# A nanobody against a DUF6908 domain-containing protein

An aspartate on a helix of the target, a DUF6908 domain-containing protein, is the most distinctive residue of this site: the nanobody's CDR2 loop gathers around it and hydrogen-bonds to it through the backbone. All structures and binding effects described here are computed, not measured.

Target sequence: MSAKTIYKTLAPFFDAVDGTEEKALKFTAPGYMDLCIEALGYNDHEGRPVYSVAHYGEQNGDLMRDPDVTMGVDRETGTVEPLTYQNDYIGHYWEVYTDFVDGKPTKYYPAMKKDLAAMVTAWAKNIKAQGFNPAVHA

Starting nanobody: DVQLVESGGGLVQPGGSLRLSCVASGFPLSMYYMGWVRQAPGKGLEWVSEIYLAGSTAYADSVKGRFAISRDNAKNTLYLQMNRLKPEDTAVYYCARGEFGQGGLGYAGQGTQVTVSS

Backbone model:
């Protein structure tokens, strides 16, 4: 459910990023923190390309992730799974999958996976409502 | 209008417990991540705890194992159970609503005073 909803909203942004040589774009909407998306150049444990999706604030000249969420993107199934969450304002870092052996996780956190998916679903809805557009970037 | 009203603070001896409440109005609590921040006398704001939409929680290292955040979506109320209180927990505690890209927990209530003193 959440995975398809996230994909529907964010896929055009991922497509725009893929169309660049840098594999990174900063999308803008008046009155909101920039939305920074980067293809990280590696695949997750399910073979899905991983993207970083982030808002950056600024505090005393330092960039503050608010947040930075990495996501595995599956274009064959049309789904997105959030993998990590980092928020510099509160010093928070989550990993959904941990304890990797031979590139495969041996542990994961079902409640965290569910919460992160719910938060990213709400975030994607806000991104759309705030007027972010995959064609409008710096 | 969005409002957050904190209550449950007071004077307590070291080792004691308090339960803070925060009643939200103007928005459904279930649609936002929520948290507690505190401000000790003469200090800046310190993040204490967060609860996320499906119930995952996080805590500052200074309160882990002693504090428990929870919420009741039907009552639109957030809670902070504070156990084994220490003098360094003395602060005004604020209930706060968070949104991504808004600087963390950016919207807060009026606060409730917690004083831990022998």
């Amino acid at each position: 459910m959440s995975a398809k909803t996230i994909y529907k909203t964010l896929a055009p942004f991922f497509d725009a990023v893929d169309g660049t040589e840098e594999k990174a774009l900063k999308f803008t909407a008046p009155g909101y923190m920039d939305l920074c998306i980067e293809a990280l150049g590696y695949n997750d444990h399910e073979g899905r390309p991983v993207y970083s999706v982030a808002h950056y604030g600024e505090q005393n000249g330092d960039l503050m992730r608010d947040p930075d969420v990495t996501m595995g993107v599956d274009r064959e199934t049309g789904t997105v799974e959030p993998l990590t969450y980092q928020n510099d304002y509160i010093g928070h870092y989550w990993e959904v999958y941990t304890d990797f052996v031979d590139g495969k996780p041996t542990k994961y956190y079902p409640a965290m996976k569910k919460d992160l998916a719910a938060m990213v679903t709400a975030w994607a809805k806000n991104i759309k409502a705030q007027g972010f557009n995959p064609a409008v970037h710096a | 209008d969005v409002q957050l009203v904190e209550s449950g603070g007071g004077l307590v001896q070291p080792g004691g417990s308090l339960r803070l409440s925060c009643v939200a109005s103007g928005f459904p609590l279930s649609m936002y991540y929520m948290g507690w921040v505190r401000q000790a006398p003469g200090k800046g704001l310190e993040w204490v705890s967060e609860i996320y939409l499906a119930g995952s929680t996080a805590y500052a290292d200074s309160v882990k194992g002693r504090f428990a955040i929870s919420r009741d979506n039907a009552k639109n109320t957030l809670y902070l159970q504070m156990n084994r209180l220490k003098p360094e927990d003395t602060a005004v505690y604020y209930c706060a609503r968070g949104e991504f890209g808004q600087g963390g927990l950016g919207y807060a209530g009026q606060g409730t005073q917690v004083t831990v003193s022998s």

Numbering runs sequentially along each chain and follows no antibody scheme. The aspartate is target D115, engaged by binder residues 53 to 56. In CDR3, binder F100 rests against target P67, Y85, M119 and W123, while the backbone of binder residues 101 to 103 hydrogen-bonds to target D66. Each mutant is built on, and compared with, the best design so far, called the baseline.

## CDR2 and neighbouring position 33

With the starting design as the baseline, Y33W+Y52R sharply lowers predicted affinity. Binder Y52 hydrogen-bonds to target H92 and lies against W94, D115 and M119, while binder Y33 only grazes target D66, N87 and M119. The mutant cannot be placed reliably. Arginine may suit the largely aromatic and nonpolar patch poorly, but its effect cannot be separated from that of the bulkier tryptophan.

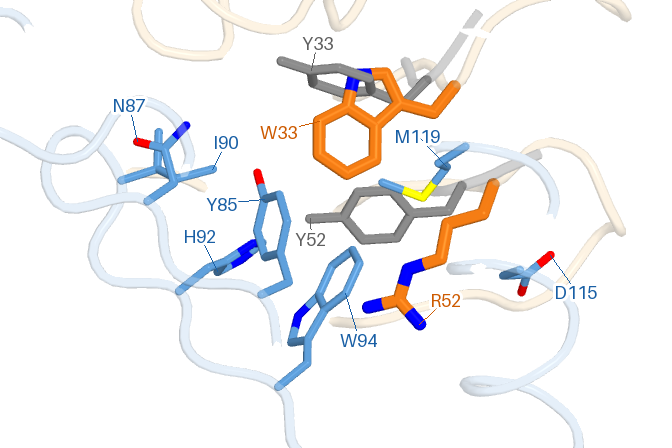
Y33W+Y52R is shown with old side chains in gray, new ones in orange and target residues, including H92, W94 and M119, in blue. These views use one predicted model apiece and draw its polar contacts as dashes; the text goes by what most predictions agree on, which may be fewer bonds.

My guess from the modelling is that S56I strengthens binding. The serine touches target W94 and hydrogen-bonds to D115 and the backbone of A111. Isoleucine gives up those side-chain bonds, keeps the backbone bond to D115, and fits against W94, A111, M112 and D115. Nonpolar contact between the helix and the strand tryptophan seems to be worth more than the hydroxyl. S56I joins the baseline.

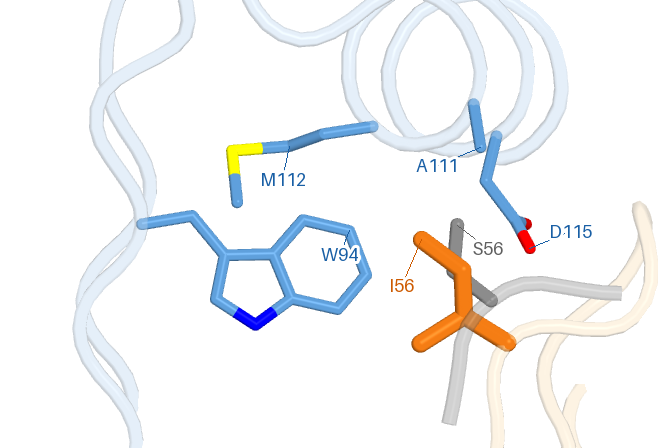
S56I is shown with target W94, A111, M112 and D115.

The predicted binding outcome for Y33Q+Y52E, against this new baseline, is a large loss. Both binder rings disappear, including the one that meets target H92, W94 and M119, and no dependable pose emerges. Glutamate at 52 would also bring negative charge near target D115, a plausible penalty, although the glutamine may contribute too.

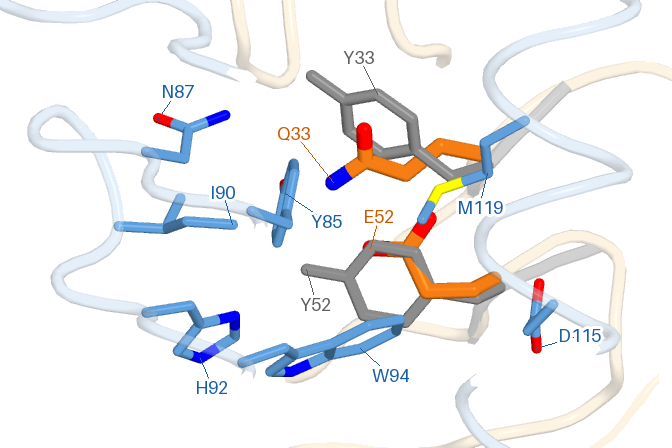
Y33Q+Y52E is laid onto the baseline pose beside target N87, H92, W94 and D115.

L53D+A54I lowers computed affinity. In the baseline, binder L53 leans on target A118 and M119, binder A54 sits against target K114 and D115, and both backbones bond to D115. The mutant's placement is uncertain. An aspartate would trade nonpolar contact for a charge close to D115, and isoleucine might crowd the turn.

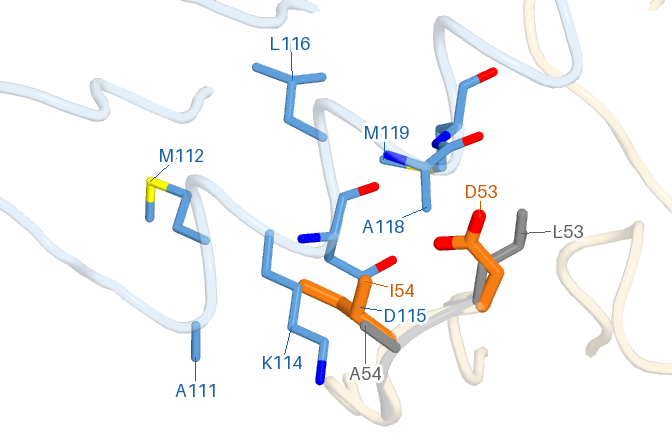
L53D+A54I is superimposed on the baseline pose near target K114, D115, A118 and M119.

I expect Y52W+E99T to weaken binding greatly. Binder E99, in CDR3, has only marginal contact with target D66 and N126, whereas binder Y52 is closely engaged with target H92, W94 and M119. Suspicion therefore falls on tryptophan, which is larger and lacks the hydroxyl, but a double mutant with no credible pose cannot settle the matter.

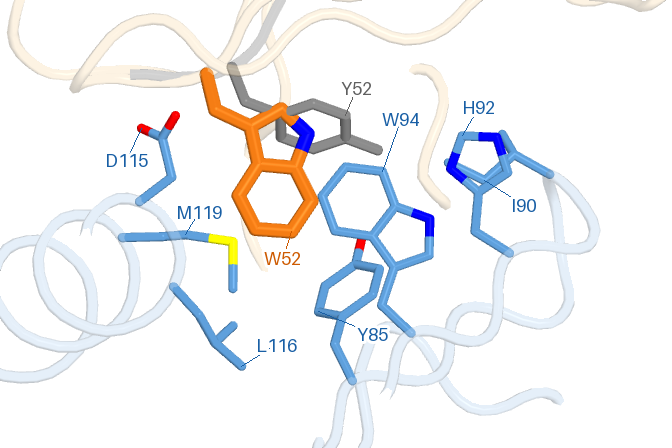
Y52W is shown among target Y85, H92, W94 and M119.

For Y33K, the computed outcome is a heavy loss of binding. The tyrosine's faint contacts with target D66, N87 and M119 do not explain so large an effect, and the lysine mutant has no trustworthy bound structure. The ring may support the neighbouring binder loops, or a charge may be costly to bury here.

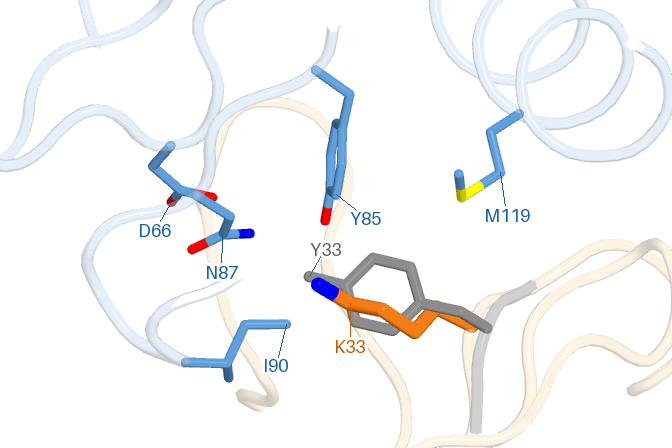
Y33K is laid onto the baseline pose near target D66, N87, I90 and M119.

Y52H+I56N lowers predicted affinity by a wide margin. The new contacts cannot be assigned with confidence. Histidine offers a smaller, more polar ring to target W94 and M119, while asparagine puts an amide where isoleucine meets target W94, A111 and M112. Both could erode the nonpolar cover around W94.

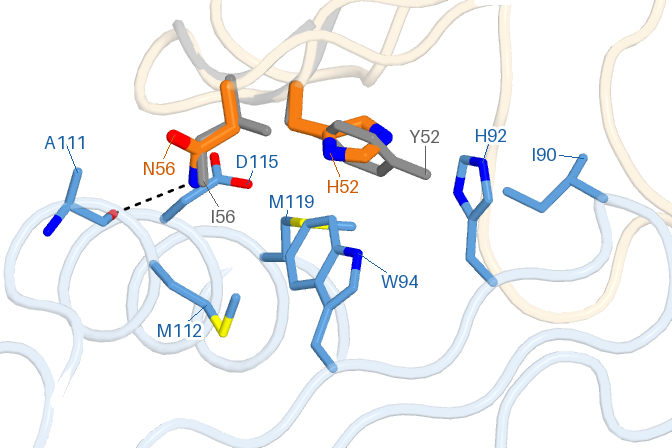
Y52H+I56N appears with target H92, W94, M112 and M119.

## The turn at target D115

My expectation is that G55L weakens binding severely. Binder G55 hydrogen-bonds to target D115 through its backbone, and the leucine mutant finds no convincing orientation. Glycine permits backbone angles that are difficult for other residues, so a side chain may distort the turn that holds the aspartate.

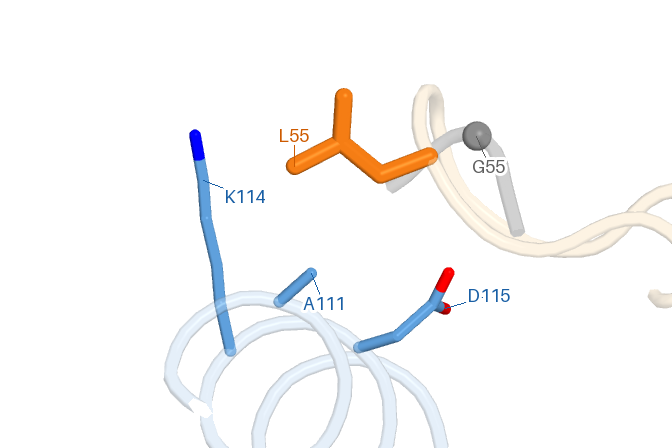
G55L is superimposed on the baseline pose beside target A111, K114 and D115.

The predicted result for G55M is a large loss of binding. It is again unclear how the binder would sit, or whether the bond to target D115 survives. Flexible, unbranched methionine fares poorly just as leucine does, which supports the idea that the turn depends on glycine, though small side chains remain untested.

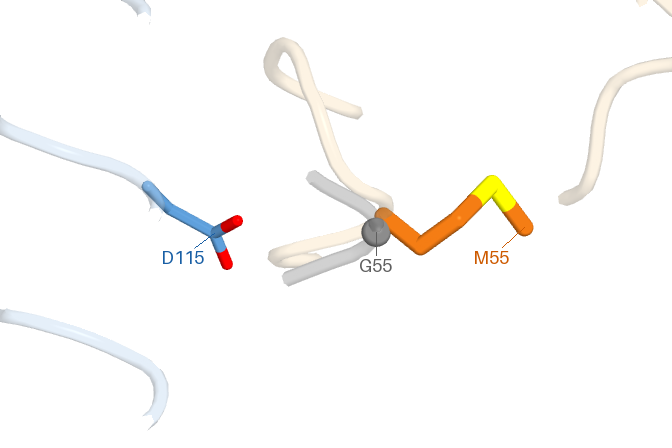
G55M is shown next to target D115.

## The strand at target H92 and W94

With the S56I design still the baseline, Y52H+E99M lowers modelled affinity. Histidine may fall short of the tyrosine's reach to target H92, while methionine removes a binder charge from the fringe near target D66 and N126. Without a reliable pose, neither can be singled out. The drop is milder than for Y52H+I56N, suggesting that I56N is the more costly companion.

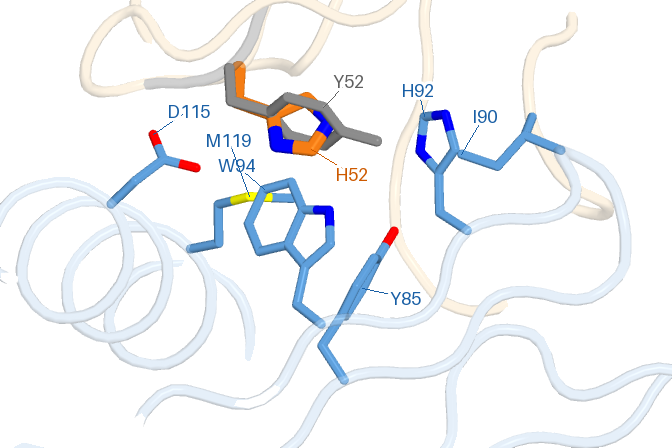
Y52H is shown with target Y85, H92, W94 and M119.

My reading of the prediction is that A58Y strengthens binding. Alanine, on the binder strand after the CDR2 turn, scarcely reaches target H92. Tyrosine lies against both H92 and W94 and hydrogen-bonds to W94, apparently filling unused space with a ring suited to these aromatics. Nearby bonds rearrange: binder E50 now bonds to target H92, and binder Y52 switches its bond from H92 to target Y85. A58Y is carried forward with S56I.

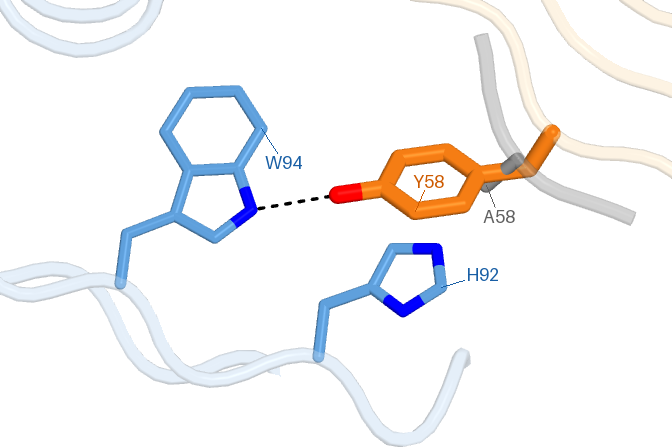
A58Y is shown beside target H92 and W94.

## The helix face and the loop at target I90

Against the updated baseline, the computed outcome for A54N is a steep loss of binding. Alanine tucks against target K114 and D115 while its backbone bonds to D115. The mutant yields no well-defined complex. Its amide may be costly to desolvate there, or may compete with the turn's backbone hydrogen bonds.

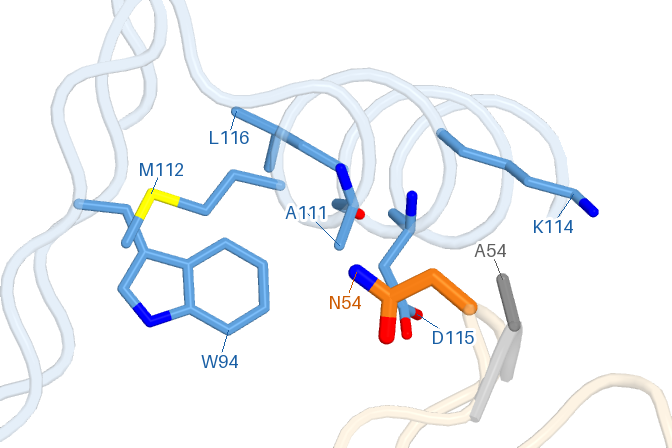
A54N is laid onto the baseline pose near target A111, K114 and D115.

Y33N+E50M greatly lowers predicted affinity. Binder position 33 goes from brushing target N87 to touching M119, and position 50 exchanges its hydrogen bond to target H92 for contact with I90, which binder W47 also gains. However, the bonds from binder Y52 to target Y85 and from binder Y58 to target W94 vanish, as does the contact of binder M31 with target A122. The added packing seems a poor exchange for that polar network.

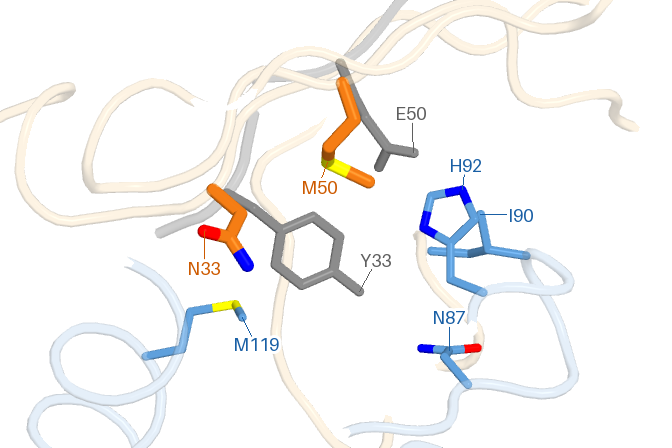
Y33N+E50M appears with target N87, I90, H92 and M119.

I expect L53A+I56V to weaken binding substantially. Both substitutions shorten nonpolar side chains, one facing target A118 and M119 and the other facing target W94, A111 and M112. No pose is secure enough to inspect, but thinner packing on either side of the turn is a reasonable explanation.

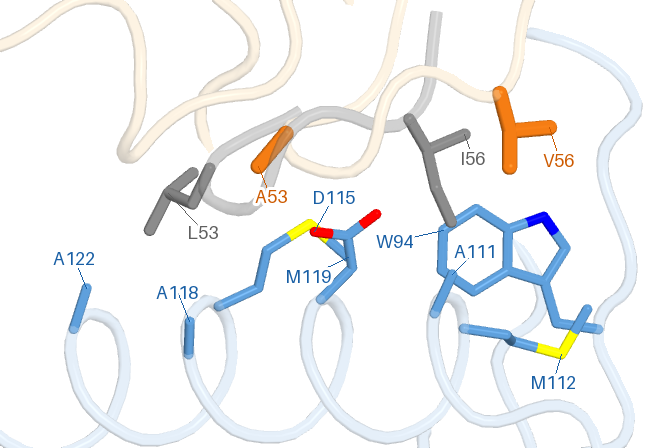
L53A+I56V is superimposed on the baseline pose with target W94, M112, A118 and M119.

The predicted binding outcome for L53F+A54V is a gain. Phenylalanine keeps leucine's contacts with target A118 and M119 and extends along the helix to A122. Valine retains alanine's contacts with target K114 and D115, and both backbones still bond to D115. Elsewhere, binder M31, Y33 and F100 gain contact with target K125, I90 and D66, respectively, while binder I56 leaves target A111 and binder E99 loses a hydrogen bond to target N126. Broader nonpolar coverage of the helix probably helps, but the credit belongs to the pair, and both are kept.

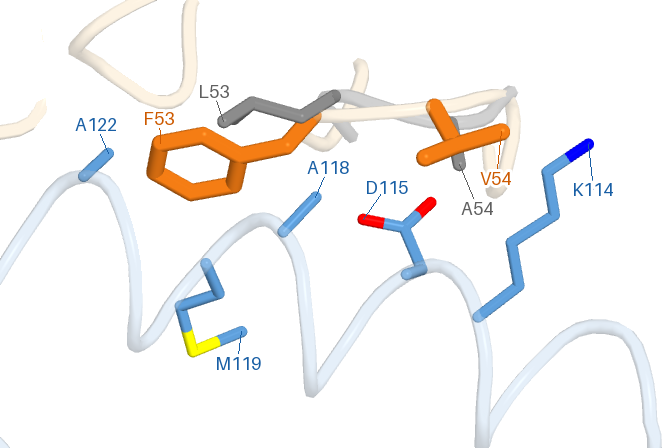
L53F+A54V is shown along target K114, D115, A118, M119 and A122.

## The interface as a whole

The best design of the series carries L53F+A54V+S56I+A58Y. It is predicted to bind far better than the start, with a confidently modelled interface.

Final nanobody: DVQLVESGGGLVQPGGSLRLSCVASGFPLSMYYMGWVRQAPGKGLEWVSEIYFVGITYYADSVKGRFAISRDNAKNTLYLQMNRLKPEDTAVYYCARGEFGQGGLGYAGQGTQVTVSS

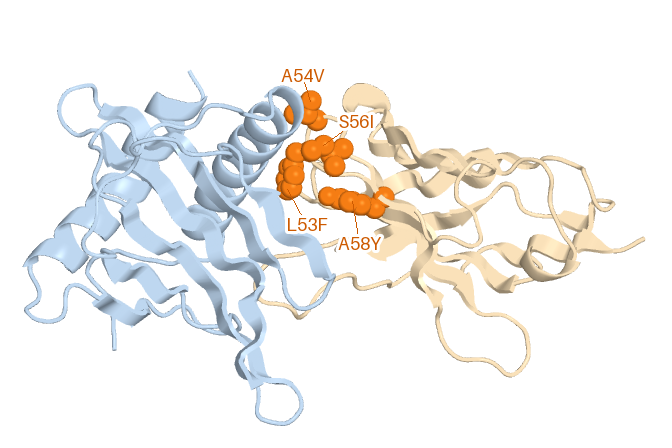
The final complex shows the target in pale blue and the binder in pale orange, with side chains that differ from the start as orange spheres.

The predictions favor a binder that holds target D115 with its CDR2 backbone and surrounds it with nonpolar side chains: phenylalanine at 53, a compact residue such as valine at 54 and isoleucine at 56, with glycine kept at 55. Facing target Y85, H92 and W94, they favor tyrosines at binder 52 and 58 and glutamate at 50, although 50 and 52 are only ever changed alongside another position. Binder Y33 is worth keeping despite its modest contacts. In CDR3, binder F100 against target P67, Y85, M119 and W123, and the backbone bonds to target D66, appear in both the starting and final models but are untested by substitution.

The clearest things to avoid, by these predictions, are lysine at 33, asparagine at 54 and large side chains at 55. The paired substitutions also argue, less directly, against replacing Y52, putting an acid at 53 or trimming the nonpolar side chains at 53 and 56.